The target was a DUF6858 family protein from Thauera sp.: MQSKLLADKYPIHVLELAKNETEYAHLDDLLKAIEARAAADPTVRLIATFDHLSHTRQIGGEIRPDILAAKNLIFCFGVKLLDPAMMAVRPRSIGFAELPDRFVVSFLEAPMPEANRKMIEWVSALRKAA

The starting antibody Fv, numbered sequentially along each chain, was: VH: QVQLQQSGPGLVKPSGTLSLTCAVSGASILDDVFWSWVRQSPGRGLEWIGGILSDGDTEYSPSLKSRVTMSVDQPKNQFSLHLTSVTAADTAVYYCARYRPRIMYWGQGTLVTVSS VL: DIQLTQSPSSLSVSVGDRVTITCRASQAVIDLLAWYQQKPGKAPKLLLYAADRLHSGVPSRFSGSGSGTDFTLTISSLQPEDFATYYCQHHWSGIFFGGGTKVEIK

Here is the predicted structure of the unmutated complex.
């Protein structure tokens, strides 16, 4: 798992996971594994899955040829809604992309350490034990 | 330019409550950041106390959690620390900080002495 | 809690020296480590984050390396304004600081 600045601007956490480094064969299997971890946490509300590749195809958008699948898992940590402007940063998403030889799993860094740690732990668990 | 200006008493009696306020200028208290408090003493170095999001969600240091509360005052663009049941071990310089997840902006520091 | 142990606790060095400070975590924190500089009577200032990323406006003589448990801050050629105390900090589980390394004039 690596911290990066996407486009030199947006702080993200990224796991690049070779297909032989995980027990999961397909992007949907990774997504379901994270979904199960999130569902087990009573502080987390699962919301939806978004198929970004299908969306981009449907609108005739350009897709890099080696992106075979792309989906977002949408969820929220928040237990309070005391500020209307929080809708700009909620809900959160973990993104999944499948390439021929690997998966890329990424998410925007959370300011609260506990929320950030949970997402890192969920994603890190996708890698096979050493 | 983001600036953090601290206020509050520098002397607190043992068993009393330490109370500090941090006024934010050049940014909104509503920003998606972790409004934090850190303290520093000669014998203990830097110690994170905890923090609060603009919506009132908190995370506190496990060692202080039972004695700490924090709050946000949106109209005043401020956030505050309350530490109860203080002893001499709580004598320190207290800093407020803007954290995401690194501290780029610190308050000026307030020496709080716990003494009778 | 994940402990951070800095080494050495202090250094006596001259202007122009290469300075190396280490920070060891008791458990892996991946790259979730920052370095701060503090001068007497002042609040700490951010130098590096994500183990090796230089904060805006920090001179290029500062660099960081490491991941997991072992991290290093390097000053390639010490300048007069670099005499200070340096702290590492992780945010894996809460926010925790190392004990500090004081860099003093020889």
């Amino acid at each position: 798992m690596q911290s990066k600045l996407l486009a030199d601007k947006y702080p993200i956490h990224v796991l690049e996971l070779a297909k032989n480094e995980t027990e999961y064969a397909h992007l949907d299997d990774l997504l379901k594994a994270i979904e199960a971890r999130a569902a087990a946490d009573p502080t987390v509300r699962l919301i939806a899955t978004f198929d970004h590749l299908s969306h981009t195809r449907q609108i005739g958008g350009e897709i890099r040829p080696d992106i075979l699948a792309a989906k977002n898992l949408i969820f929220c940590f928040g237990v309070k809604l005391l500020d209307p402007a929080m809708m700009a940063v909620r809900p959160r998403s973990i993104g999944f992309a499948e390439l021929p030889d690997r998966f890329v799993v990424s998410f925007l860094e959370a300011p609260m350490p506990e929320a950030n740690r949970k997402m890192i732990e969920w994603v890190s668990a996708l890698r096979k034990a050493a | 330019q983001v600036q953090l200006q601290q206020s509050g008493p520098g002397l607190v009696k043992p068993s009393g409550t330490l109370s500090l306020t941090c006024a934010v200028s050049g940014a909104s208290i509503l920003d998606d950041v972790f409004w934090s408090w850190v303290r520093q003493s000669p014998g203990r170095g830097l110690e994170w106390i905890g923090g609060i999001l603009s919506d009132g969600d908190t995370e506190y240091s496990p060692s202080l959690k039972s004695r700490v509360t924090m709050s946000v005052d949106q109209p005043k663009n401020q956030f505050s620390l309350h530490l109860t049941s203080v002893t001499a071990a709580d004598t320190a310089v207290y800093y407020c900080a803007r954290y995401r997840p690194r501290i780029m902006y610190w308050g000026q520091g307030t020496l709080v002495t716990v003494s009778s | 809690d994940i402990q951070l142990t800095q080494s050495p606790s202090s250094l006596s060095v001259s202007v122009g020296d290469r300075v190396t400070i280490t920070c060891r975590a008791s458990q892996a924190v991946i790259d979730l480590l920052a370095w701060y500089q503090q001068k007497p009577g002042k609040a700490p200032k951010l130098l590096l984050y994500a183990a090796d990323r230089l904060h805006s406006g920090v001179p290029s003589r500062f660099s960081g390396s490491g991941s997991g448990t072992d991290f290093t801050l390097t000053i390639s050629s010490l300048q007069p304004e670099d005499f200070a105390t340096y702290y590492c900090q992780h945010h894996w589980s809460g926010i925790f600081f190392g004990g500090g390394t004081k860099v003093e004039i020889k």

All the structures and outcomes here were computed predictions rather than measurements.

The first round put serine in place of VL Ile30 and glycine in place of VL Ser93. The isoleucine had rested against the target's Met1 and Ile120, while Ser93 had grazed target Arg117. The predicted result was far tighter binding, and both mutations were carried forward. VL Ser30 hydrogen-bonded to the backbone of target Met1, and VL Gly93 lay lightly against target Pro113, Glu114 and Arg117. The new bond or the smaller residue at 93 could have helped, but this round could not separate them.

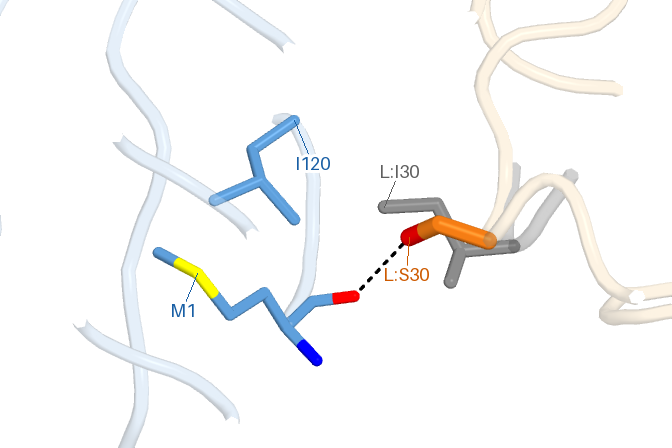
Serine in place of VL Ile30 near target Met1 and Ile120, with the old side chain gray, the new one orange and target residues blue. Dashes in these pictures mark polar contacts in a single prediction; some don't hold up in repeat predictions, and the text doesn't count them.

Next came isoleucine in place of VH Glu59. The glutamate had touched target Met112 and Glu114, hydrogen-bonding to the latter's backbone despite their like charges. According to the structural model, the mutation decreased binding, and it was dropped. Isoleucine kept only the Met112 contact, so losing the hydrogen bond probably cost more than removing the repulsion gained.

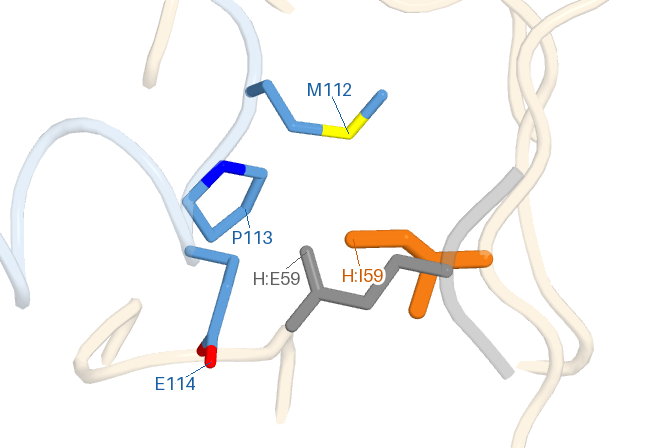
Isoleucine in place of VH Glu59, with target Met112, Pro113 and Glu114.

Round three put asparagine in place of VH Asp32, phenylalanine in place of VH Tyr99 and proline in place of VH Arg102. On the target, the aspartate had touched Val89 and Pro111, and the tyrosine Pro113. The arginine had met Pro11, formed a salt bridge with Glu109 and hydrogen-bonded to the backbones of Lys4 and Ile12. Against the best design so far, this variant was predicted to bind more weakly. Asparagine preserved the packing, but phenylalanine and proline only skimmed the target. The arginine's lost polar contacts were one possible cause.

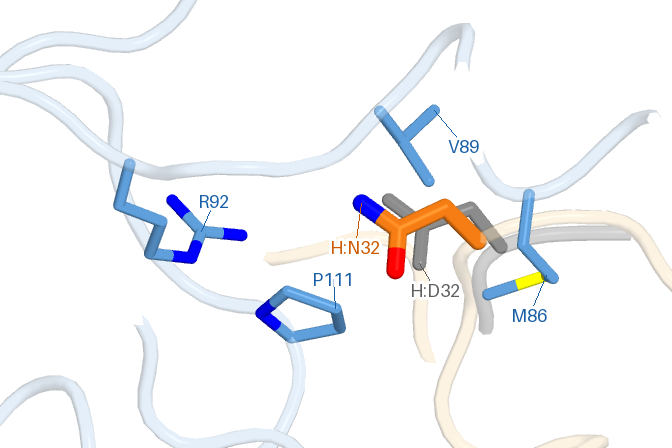
Asparagine in place of VH Asp32, with target Met86, Val89, Arg92 and Pro111.

Round four combined asparagine in place of VH Leu30, lysine in place of VH Pro101 and glutamine in place of VL Gly93. The leucine had leaned on target Asp83 and the proline on target Glu109, while the glycine made only glancing contacts. Modelled binding was far looser. The variant could not be placed reliably on the target, so no contacts explained the loss.

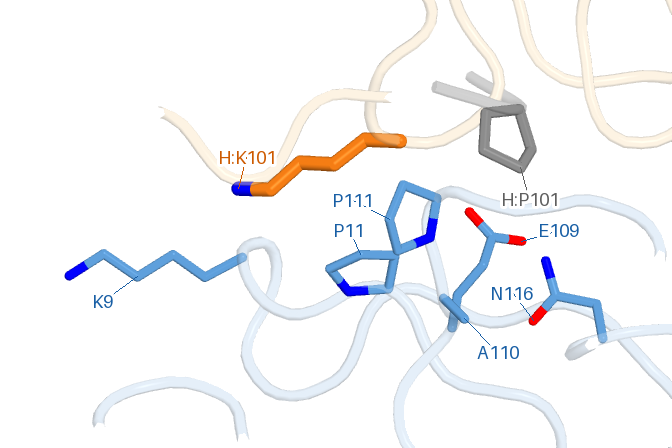
Lysine in place of VH Pro101, laid onto the earlier design's pose near target Pro11, Glu109 and Pro111.

Round five brought leucine in place of VH Phe34, glycine in place of VH Ser54 and glutamine in place of VH Glu59. The phenylalanine had covered target Pro111, Met112 and Pro113, the serine had brushed target Asp83 and Met86, and the glutamate still faced target Glu114. In the model, these mutations increased binding, giving a new best design so far. Leucine covered the same hydrophobic stretch, and glycine had no consistent contact. Glutamine kept the backbone bond to Glu114 without the charge repulsion, a plausible benefit that was never tested alone. Elsewhere, target Glu109 traded its salt bridge with VH Arg102 for a hydrogen bond with VL His91.

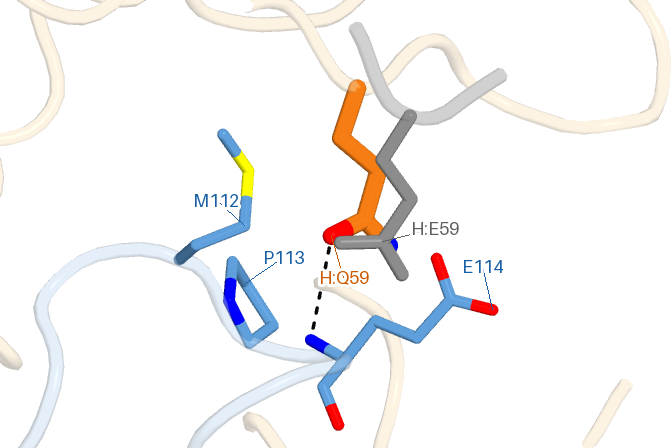
Glutamine in place of VH Glu59, with target Met112, Pro113 and Glu114.

Then came glutamate in place of VH Asp57, which had formed a salt bridge with target Lys80. The variant and the best design so far were expected to bind about equally, and aspartate stayed. Glutamate kept the bridge and also lay against the lysine, suggesting that charge mattered more than length.

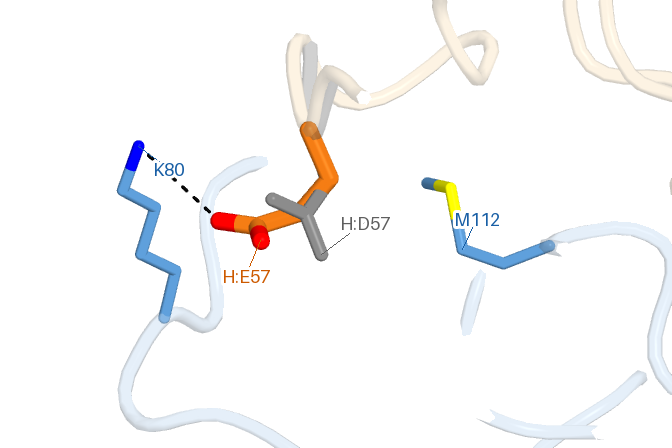
Glutamate in place of VH Asp57, with target Lys80 and Met112.

Round seven tried alanine in place of VL Gly94, which had just reached target Pro113. Predicted binding was on par with the best design so far, so glycine remained. Alanine made the same faint contact, its methyl group apparently tolerated but of little use.

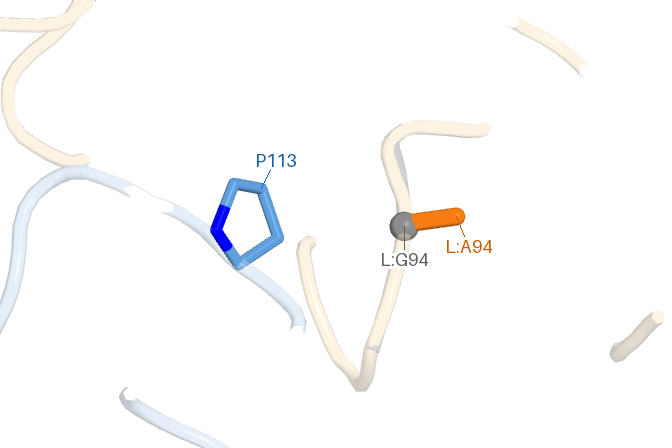
Alanine in place of VL Gly94, with target Pro113.

Round eight put alanine in place of VL Gly93, which had skirted target Pro113, Glu114 and Arg117. The model indicated that this decreased binding. Alanine settled against Arg117, but VH Arg100 and Pro101 came away from target Pro11, and VL His91 lost its bond to target Glu109. Even a methyl group here may have shifted how the antibody sat.

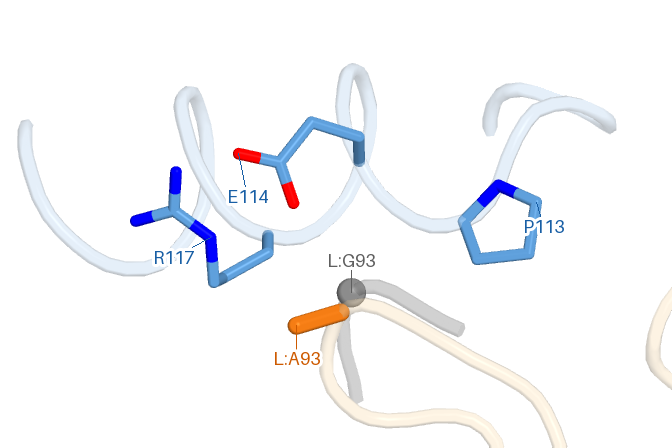
Alanine in place of VL Gly93, with target Pro113, Glu114 and Arg117.

Round nine put serine in place of VL Gly93, restoring the starting residue beside those same target neighbors. Compared with the best design so far, computed binding was weaker. Serine touched them as lightly as glycine had, yet VH Pro101 again left target Pro11 and the VL His91 bond again disappeared. Glycine stayed, probably favored for its small size or its backbone freedom.

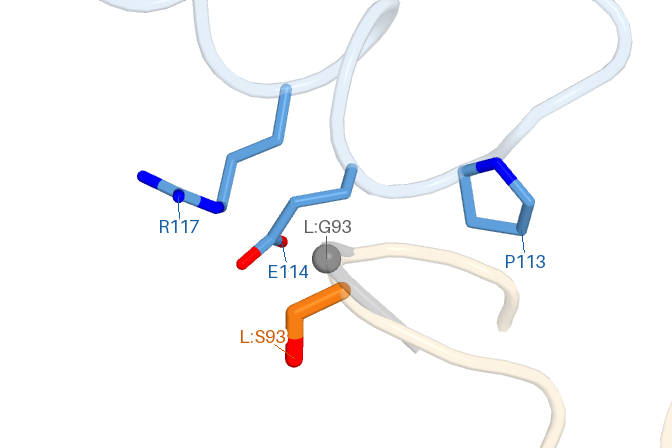
Serine in place of VL Gly93, with target Pro113, Glu114 and Arg117.

Round ten combined proline in place of VH Leu53, isoleucine in place of VH Pro101 and valine in place of VH Arg102. The leucine had contacted target Pro111 and Met112, the old proline target Pro11 and Glu109, and the arginine by now only grazed target Leu5. The prediction was far looser binding. VH Pro53 lost target Pro111, VH Leu34 lost target Met112, and valine found no stable partner, although isoleucine additionally reached target Leu5. Thinner coverage of the hydrophobic stretch was a plausible cause, though no single mutation could be blamed.

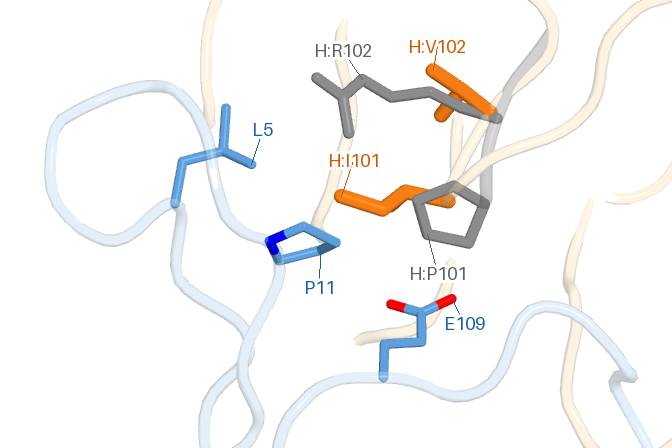
Isoleucine in place of VH Pro101 and valine in place of VH Arg102, with target Leu5, Pro11 and Glu109.

Next was tryptophan in place of VH Tyr99, which had only brushed target Pro111. According to the model, this left binding essentially unaffected, and tyrosine was retained. The larger ring made fuller contact with Pro111, and the contacts did not explain why that brought no gain.

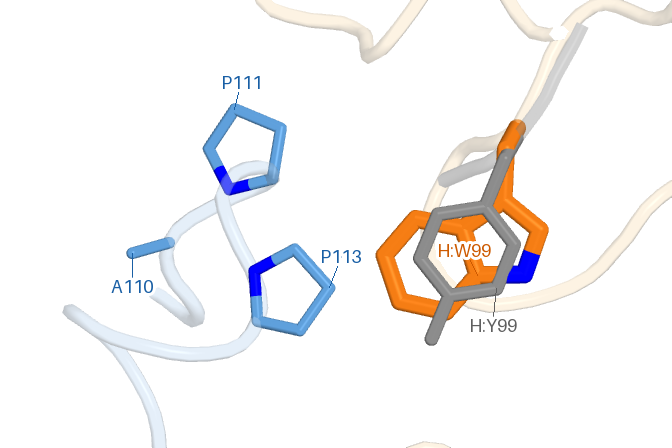
Tryptophan in place of VH Tyr99, with target Ala110, Pro111 and Pro113.

Round twelve tried serine in place of VH Pro101, which had sat against target Pro11 and Glu109. This variant was predicted to bind more tightly than the best design so far, and replaced it. Serine hydrogen-bonded to Glu109 through both backbone and side chain, while VH Arg100 gained contact with target Pro111. Proline has neither a backbone NH nor a hydroxyl, so serine likely suited the carboxylate better.

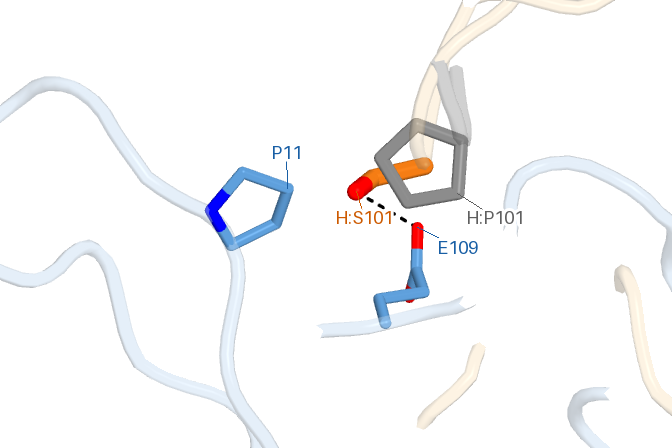
Serine in place of VH Pro101, with target Pro11 and Glu109.

Round thirteen put arginine in place of VH Leu34, which had lain across target Pro111, Met112 and Pro113. Computed binding was far looser. No dependable pose emerged, but burying a long, charged side chain against that nonpolar surface was probably costly.

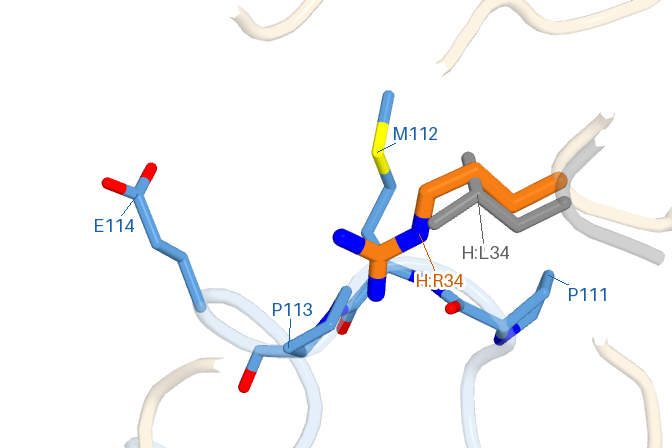
Arginine in place of VH Leu34, laid onto the earlier design's pose near target Pro111, Met112, Pro113 and Glu114.

Round fourteen brought threonine in place of VH Leu30, tyrosine in place of VH Leu53 and asparagine in place of VH Asp57. Their respective target partners had been Asp83; Pro111 and Met112; and Lys80 and Met112. In the model, these mutations greatly decreased binding. Threonine still touched Asp83, but VH Gln74 lost its hydrogen bond to that residue. Tyrosine exchanged target Met112 for Met86, and neutral asparagine gave up the Lys80 salt bridge. Any of these losses may have contributed.

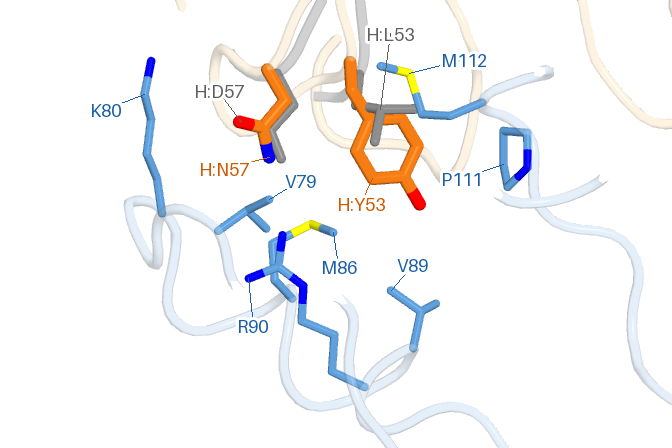
Tyrosine in place of VH Leu53 and asparagine in place of VH Asp57, with target Lys80, Met86, Pro111 and Met112.

The best design overall came from round twelve and was predicted to bind far more tightly than the start. It carried VL Ser30 and Gly93 with VH Leu34, Gly54, Gln59 and Ser101: VH: QVQLQQSGPGLVKPSGTLSLTCAVSGASILDDVLWSWVRQSPGRGLEWIGGILGDGDTQYSPSLKSRVTMSVDQPKNQFSLHLTSVTAADTAVYYCARYRSRIMYWGQGTLVTVSS VL: DIQLTQSPSSLSVSVGDRVTITCRASQAVSDLLAWYQQKPGKAPKLLLYAADRLHSGVPSRFSGSGSGTDFTLTISSLQPEDFATYYCQHHWGGIFFGGGTKVEIK

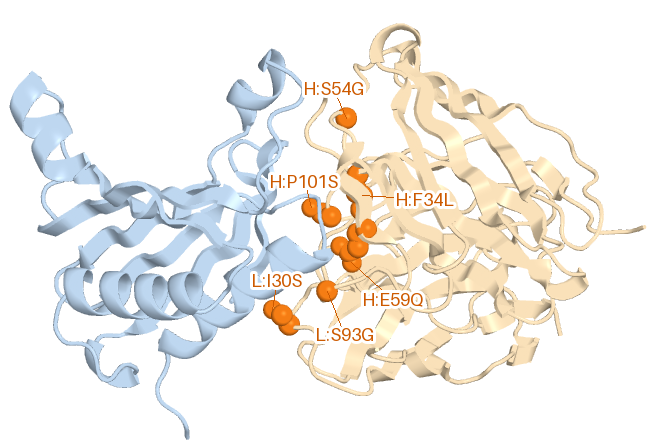
The whole final complex, with the target pale blue, the binder pale orange and side chains that differ from the start as orange spheres.

The predictions favored hydrophobic cover for the target's Pro111, Met112 and Pro113, supplied by VH Leu34, VH Leu53 and VL Ile95. Around it, acidic VH Asp32, Asp55 and Asp57 paired with target Arg92, Arg90 and Lys80, and glutamate served about as well at 57. Neutral hydrogen bonders appeared to suit the target's acidic positions: VH Ser101 and VL His91 at Glu109, and VH Gln59 at the backbone of Glu114. VL Trp92 lay along the target helix bearing Arg117, Ile120 and Glu121, while VL Asp31 hydrogen-bonded to target Ser3.

The models disfavored arginine at VH 34, isoleucine at VH 59 and even small side chains in place of VL Gly93. Less certainly, because the mutations came in groups, they also argued against replacing VH Leu53, removing the charge at VH 57 or adding bulk at VH 101.